# Binding a strand edge and its flanking loops on a bacterial VOC domain

A β-strand edge bordered by loops poses a mixed chemical problem: a binder must satisfy exposed backbone groups while accommodating both nonpolar and charged side chains. Here the site belongs to a bacterial VOC domain-containing protein, and the binder is a 91-residue minibinder. All structures, and all gains, losses and neutral effects described below, are computed rather than measured.

Target sequence: MLGSQNIDVSRYFYSSLMDMMGAKKVADSKTFLAWSFGDEKPVLAIGTPFDGEDASYGNGTMVALAASSVEDVDKLHKKALALGGQNEGDPGVRSGGFYCAYFRDLDGNKLNFHCKP

Starting binder: FKRARIRLKIKDEPIRDVEAVVEEQARMPDGSLVLILRARVRLKSGREAVAELFVRITKEGKIKVSPALGFFEGFIPASEIKSAEVLELLN

This is the structural model for those sequences.
Amino acid sequence: MLGSQNIDVSRYFYSSLMDMMGAKKVADSKTFLAWSFGDEKPVLAIGTPFDGEDASYGNGTMVALAASSVEDVDKLHKKALALGGQNEGDPGVRSGGFYCAYFRDLDGNKLNFHCKP
Amino acid sequence: FKRARIRLKIKDEPIRDVEAVVEEQARMPDGSLVLILRARVRLKSGREAVAELFVRITKEGKIKVSPALGFFEGFIPASEIKSAEVLELLN
Repeated sequence: MLGSQNIDVSRYFYSSLMDMMGAKKVADSKTFLAWSFGDEKPVLAIGTPFDGEDASYGNGTMVALAASSVEDVDKLHKKALALGGQNEGDPGVRSGGFYCAYFRDLDGNKLNFHCKP
Repeated sequence: FKRARIRLKIKDEPIRDVEAVVEEQARMPDGSLVLILRARVRLKSGREAVAELFVRITKEGKIKVSPALGFFEGFIPASEIKSAEVLELLN
């Protein structure tokens, strides 16, 4: 579960991105949010910090979100930055051949969008 | 609920039954109950780690368990949780 200091802010940020990805919202409460990407796939969950420490960013930890195309990776990354996300790497091919784009959300969680080009 | 017993298969680990804590719980408008579970486990290496699971219980009582995406330091990656099953929900 990703940490959020303001669930209402996270709701707006992630609802916009998840709608673009076609993900289905499966939880929406005062304390947490969740989206499904389909059967047999992990759920993206976002909620209040679980231990109260702000070191919840996790060094070397990143959520990877599979997009459908290079165009979708570009659009999602641009949207994430427009929503106030911090750029952590422009869209491009990385070692291993995946097309990736990196950002941090408004709580400092690190994420990427990726696809196989 | 406050706790659960779950059966876990983690990559390169034996199947185990463990107790999990309910960290978050919410009733959805469709009548379903959603939970975030955390189970502390000791791996074969001797390291302690946390498995985090999303659970949805329909109003009809069907239970679906999914690994939660997102890594906090010391959590098992969602891709390494190969299966998870709720055996019992406890108050």

Each mutant is compared with the parent sequence, meaning the best design up to that point. Residues belong to the binder unless identified as the target's.

## Strand contacts and the adjoining loop

K64Y replaces a strand 5 lysine that forms a salt bridge with target D39. Predicted binding is reduced, and no reliable bound arrangement emerges. Losing the charge pair is a likely cause.

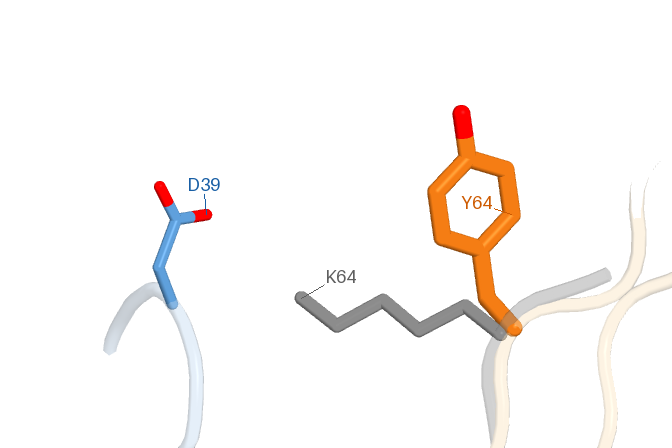
K64Y near target D39, with the old side chain in gray, the new one in orange and target residues in blue. These views use one predicted model apiece and draw its polar contacts as dashes; the text follows the consensus of the predictions, so the two can differ.

R38K changes a strand 3 arginine that only grazes target M1. The mutant underperforms in silico and cannot be placed with confidence. The charge is conserved, and so faint a contact does not explain the loss.

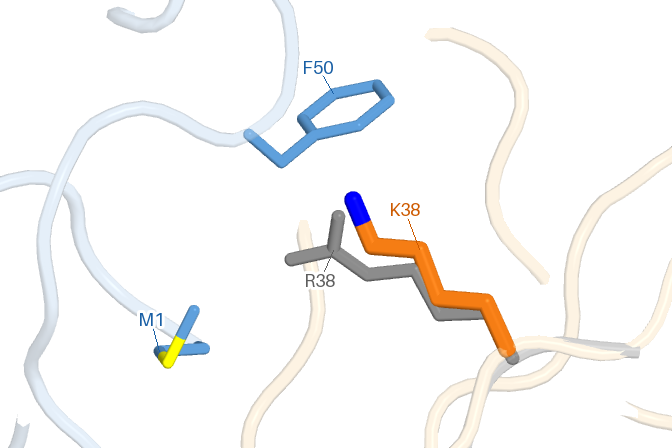
R38K superimposed on the earlier design's pose, beside target M1 and F50.

P67L and F72A are made together. P67, in strand 5, shares a backbone hydrogen bond with target V43, while loop residue F72 rests against target M1, L2 and S56. Predicted binding is essentially unchanged, and the parent sequence stays. L67 keeps the backbone bond, A72 just reaches target T61, and K64 loses its salt bridge. The individual effects cannot be separated.

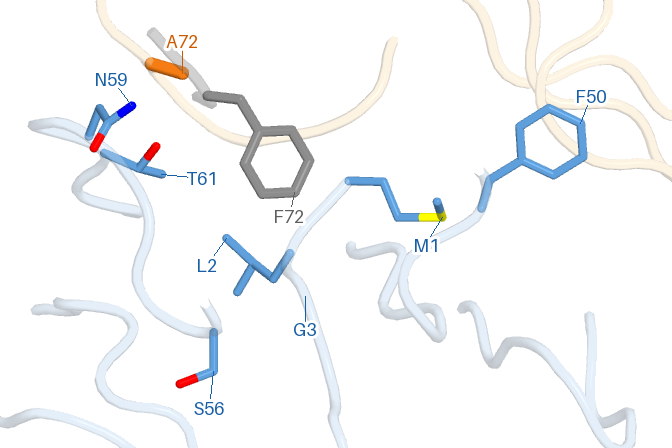
F72A among target residues including M1, L2, S56 and T61.

G70W alters a loop glycine in marginal contact with target V63. It is predicted to diminish binding, and the bound position becomes uncertain. The indole may lack room, or the loop may need glycine's backbone freedom.

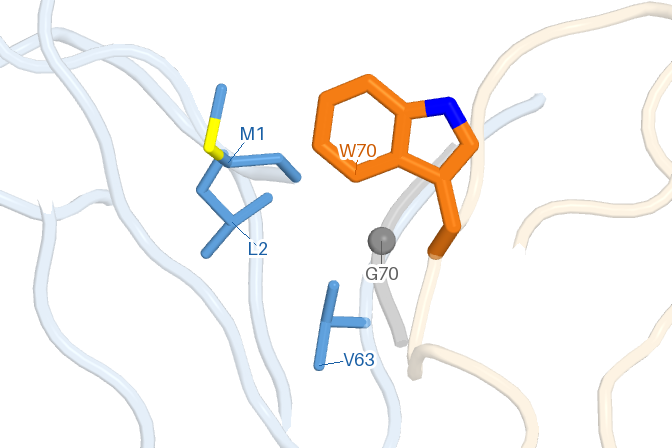
G70W with target M1, L2 and V63.

L69R replaces a loop leucine that nestles against target F37, P42, V43 and L44 and shares a backbone hydrogen bond with that valine. The substitution is predicted to be damaging, leaving no well-defined complex. This nonpolar patch probably cannot compensate for burying a charge.

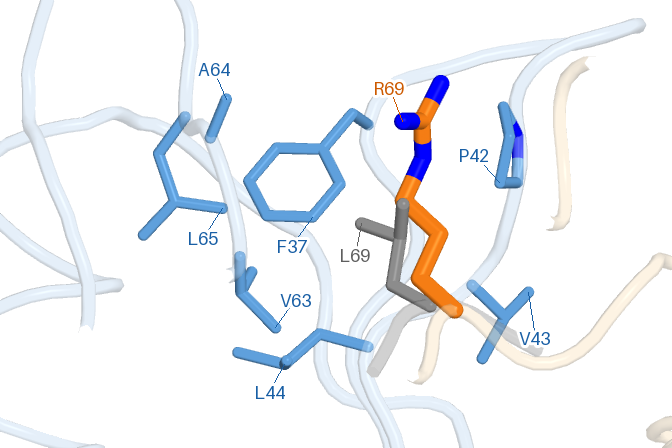
L69R overlaid on the earlier design's pose, near target F37, P42, V43 and L44.

F72R exchanges the ring lying against target M1, L2 and S56 for a flexible cation. This mutant outperforms in silico and becomes the parent sequence. R72 hydrogen-bonds to the backbone of target M1 and contacts target T61, suggesting that a long hydrogen-bond donor suits this spot.

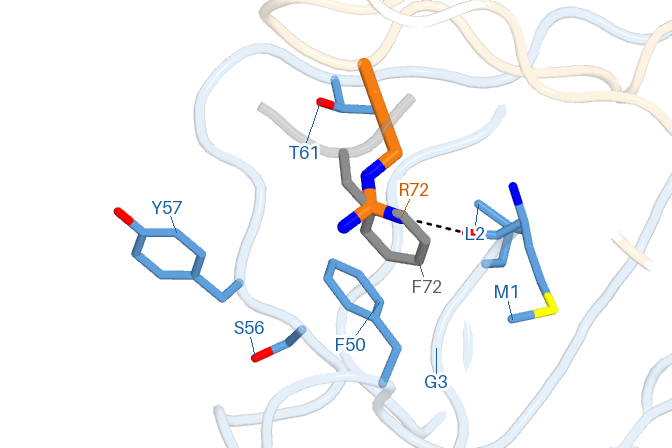
F72R with target M1, L2, S56, T61 and their neighbours.

## The sheet face and the patch around target P42

E24W replaces a strand 2 glutamate that touches target M1 and F32 and hydrogen-bonds to target T31. It is predicted to be tolerated but is not carried forward. W24 contacts all three without the hydrogen bond, and nearby packing shifts: I36 gains target M1, for example, while V34 and F54 lose target A27. Gains and losses may cancel.

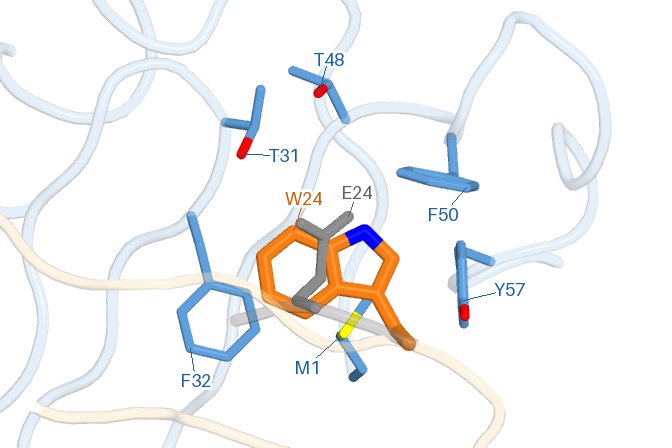
E24W near target M1, T31 and F32.

P67K changes the proline that, in the current parent sequence, lies against target P42 as well as pairing with target V43. Predicted binding is sharply reduced, with no dependable pose. Because leucine is tolerated here alongside F72A, placing a charge by the nonpolar patch seems a likelier cause than losing the ring.

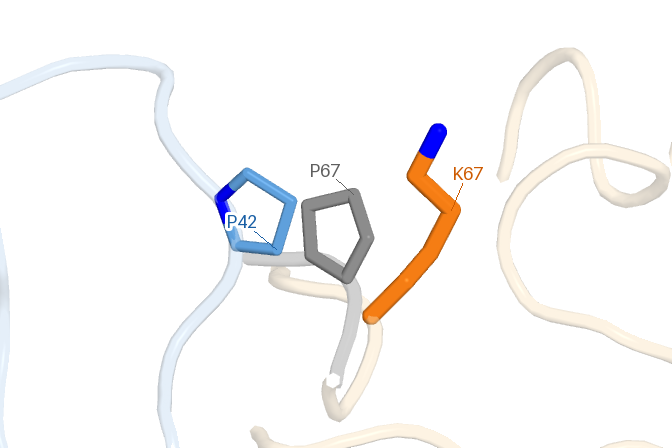
P67K beside target P42.

A78L enlarges a loop alanine that also contacts target P42. The mutant underperforms severely in silico, and its placement is unresolved. A space that fits a methyl group may be too tight for leucine.

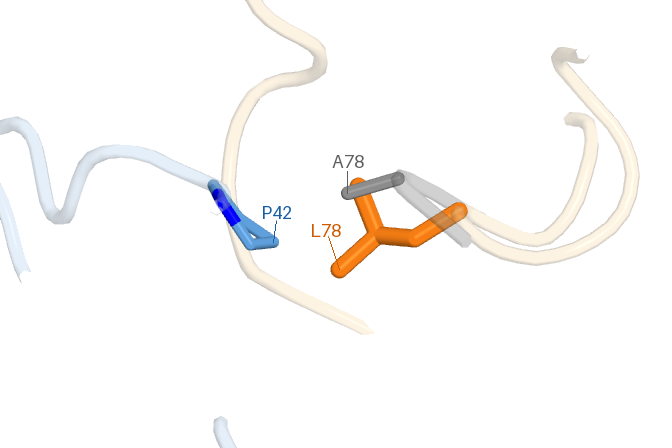
A78L beside target P42.

L69V shortens the leucine spanning target F37, P42, V43 and L44. It is predicted to diminish binding. V69 retains the backbone bond but no longer reaches target F37, and P67 loses contact with target P42. Together with L69R, this suggests a need for both reach and nonpolar character.

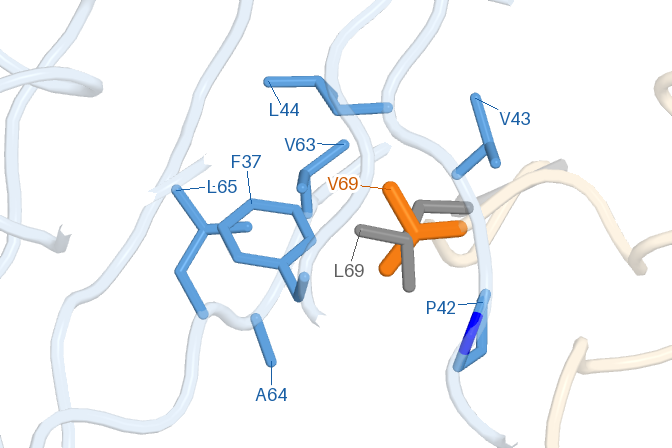
L69V among target residues including F37, P42, V43 and L44.

M28I replaces a strand 2 methionine lying along target A27 and D28. Predicted binding is reduced. I28 keeps only the alanine contact, perhaps because a shorter, β-branched side chain follows this surface less readily.

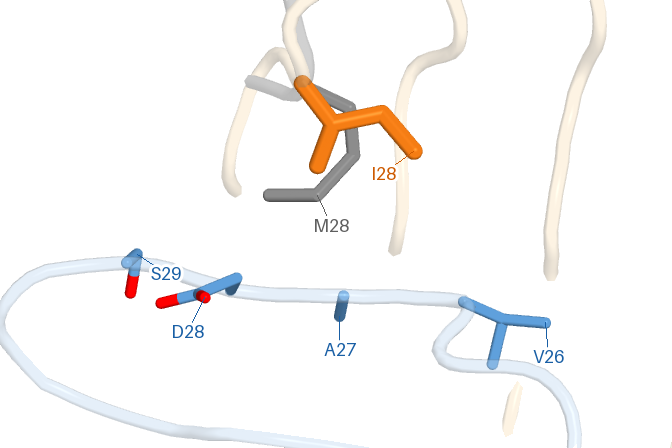
M28I with target V26, A27, D28 and S29.

V34Y puts an aromatic ring on strand 3, where valine meets target A27 and F32. The substitution is predicted to be highly damaging, and no convincing complex results. Tyrosine probably crowds two closely apposed surfaces.

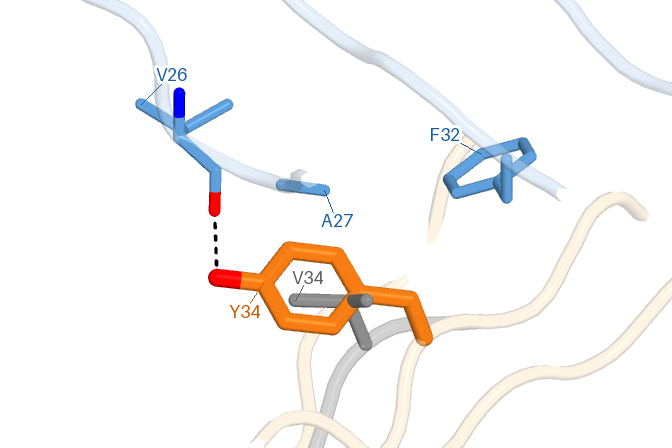
V34Y with target V26, A27 and F32.

## Loop and strand 4 positions around the target's N-terminus

F71S and P77D change two loop residues at once. F71 leans on target M62 and shares a backbone hydrogen bond with it, whereas P77 has no persistent target contact. The pair is predicted to boost binding, and both enter the parent sequence. S71 makes a backbone hydrogen bond to target T61, and D77 still lacks a stable partner. I36 and the L69 backbone engage target M1, E24 shifts from target M1 to F50, and R72 loses its hydrogen bond and packing. The interface may be settling differently, but neither substitution can be credited alone.

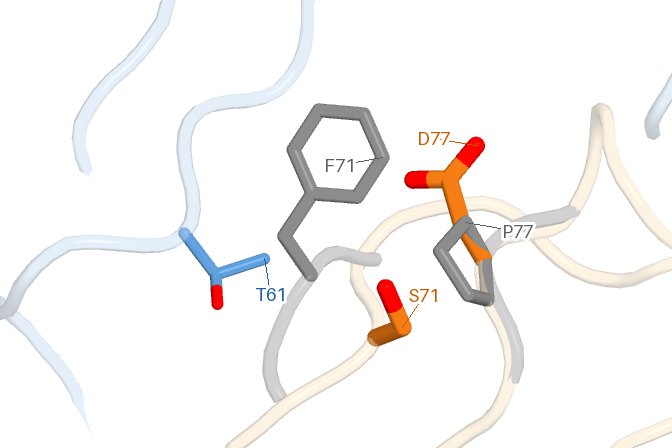
F71S and P77D with target T61, the old binder superimposed on the new pose.

E52K reverses the charge of a strand 4 glutamate that contacts target M1 and hydrogen-bonds to its backbone. The mutant underperforms in silico. K52 instead forms a salt bridge with target E53, but the like-charged E23 also sits near that residue, and M28 loses target D28. The new ion pair apparently fails to offset these costs and the lost hydrogen bond.

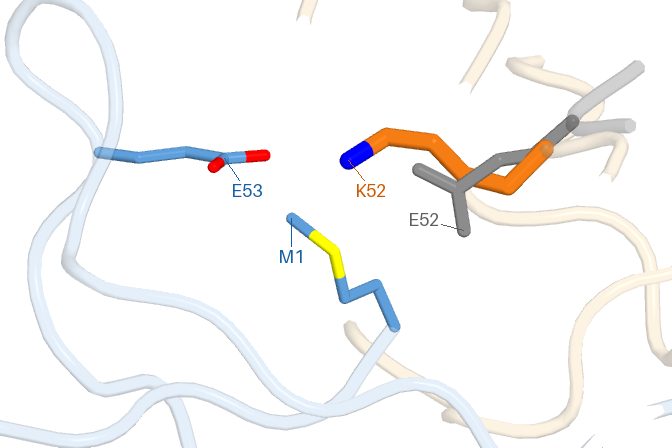
E52K with target M1 and E53.

R72L replaces an arginine that now only skims target S56 and T61. Predicted binding is greatly reduced. L72 contacts target Y57, while E24 regains target M1 and I36 loses it. These changes do not readily explain so large a loss, although a polar side chain may be better suited here.

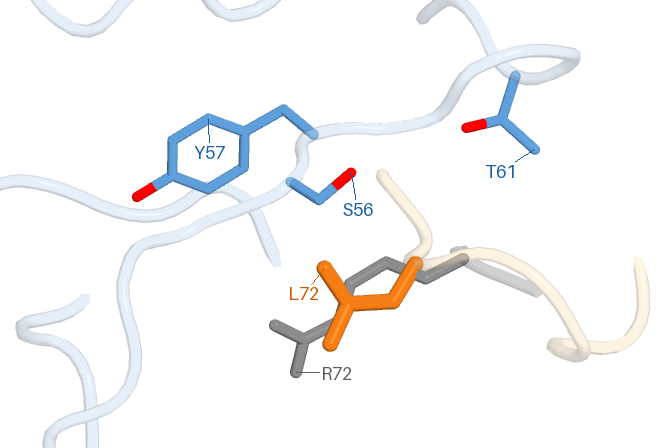
R72L with target S56, Y57 and T61.

F54Y adds a hydroxyl to the strand 4 ring seated among target V26, A27, A34 and V43. It is predicted to diminish binding strongly. Y54 hydrogen-bonds to the backbone of target V26 but leaves target A27, and M28, I36 and S66 lose contact with target D28, M1 and V43, respectively. Accommodating the hydroxyl plausibly displaces the ring and loosens the surrounding fit.

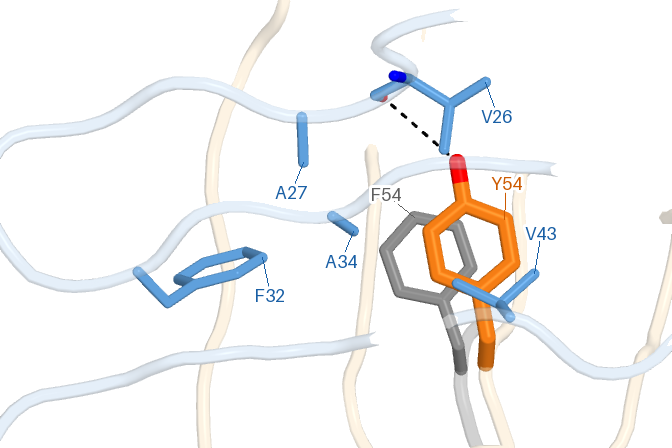
F54Y with target V26, A27, F32, A34 and V43.

A68I enlarges a loop alanine that lightly brushes target V43. The substitution is predicted to be highly advantageous and is retained. I68 fits against target M1 and A45. Nearby, L69 regains target F37, S71 pairs with the backbone of target M62, and R72 again contacts target T61, although S66 leaves target V43 and L69 loses its backbone bond to target M1. Isoleucine probably fills unused space and helps seat the loop.

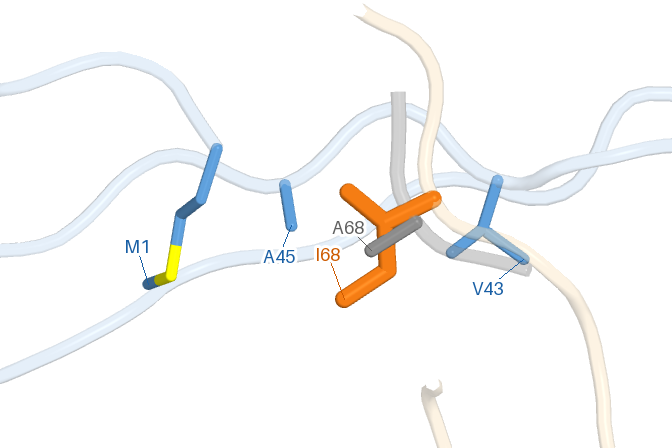
A68I with target M1, V43 and A45.

## The assembled interface

The best design carries A68I, F71S, F72R and P77D. It far outperforms the starting binder in silico, and its interface is modelled with confidence.

Final binder: FKRARIRLKIKDEPIRDVEAVVEEQARMPDGSLVLILRARVRLKSGREAVAELFVRITKEGKIKVSPILGSREGFIDASEIKSAEVLELLN

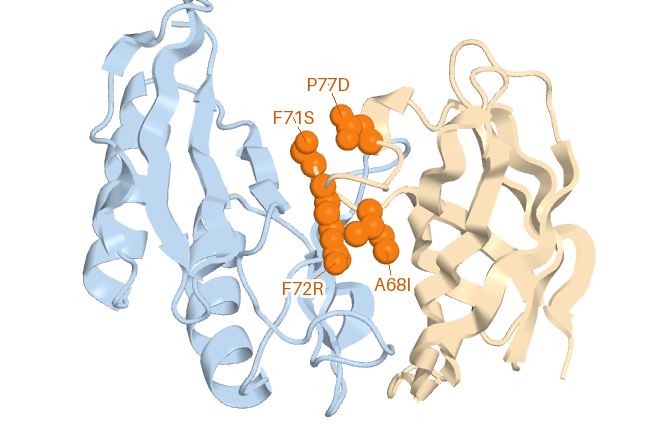
The final complex, with the target in pale blue, the binder in pale orange and side chains that differ from the start as orange spheres.

The predictions favor backbone pairing supported by closely fitted nonpolar side chains. P67 and L69 pair with target V43, and S71 with target M62. Around these bonds, the preferred residues are phenylalanine at 54, isoleucine at 68, leucine at 69 and flexible methionine at 28, with V34, G70 and A78 kept small.

Among polar residues, the predictions favor E52 at the backbone of target M1, K64 opposite target D39, and arginines at 38 and 72, both of which form salt bridges with target E53 in the final model. S71 and D77 are supported only as a pair.

They disfavor positive charge at 52, 67 or 69, large side chains at 34, 70 or 78, leucine at 72 and a ring hydroxyl at 54. On this surface, a new hydrogen bond or salt bridge is not expected to help if it disrupts the contacts around it.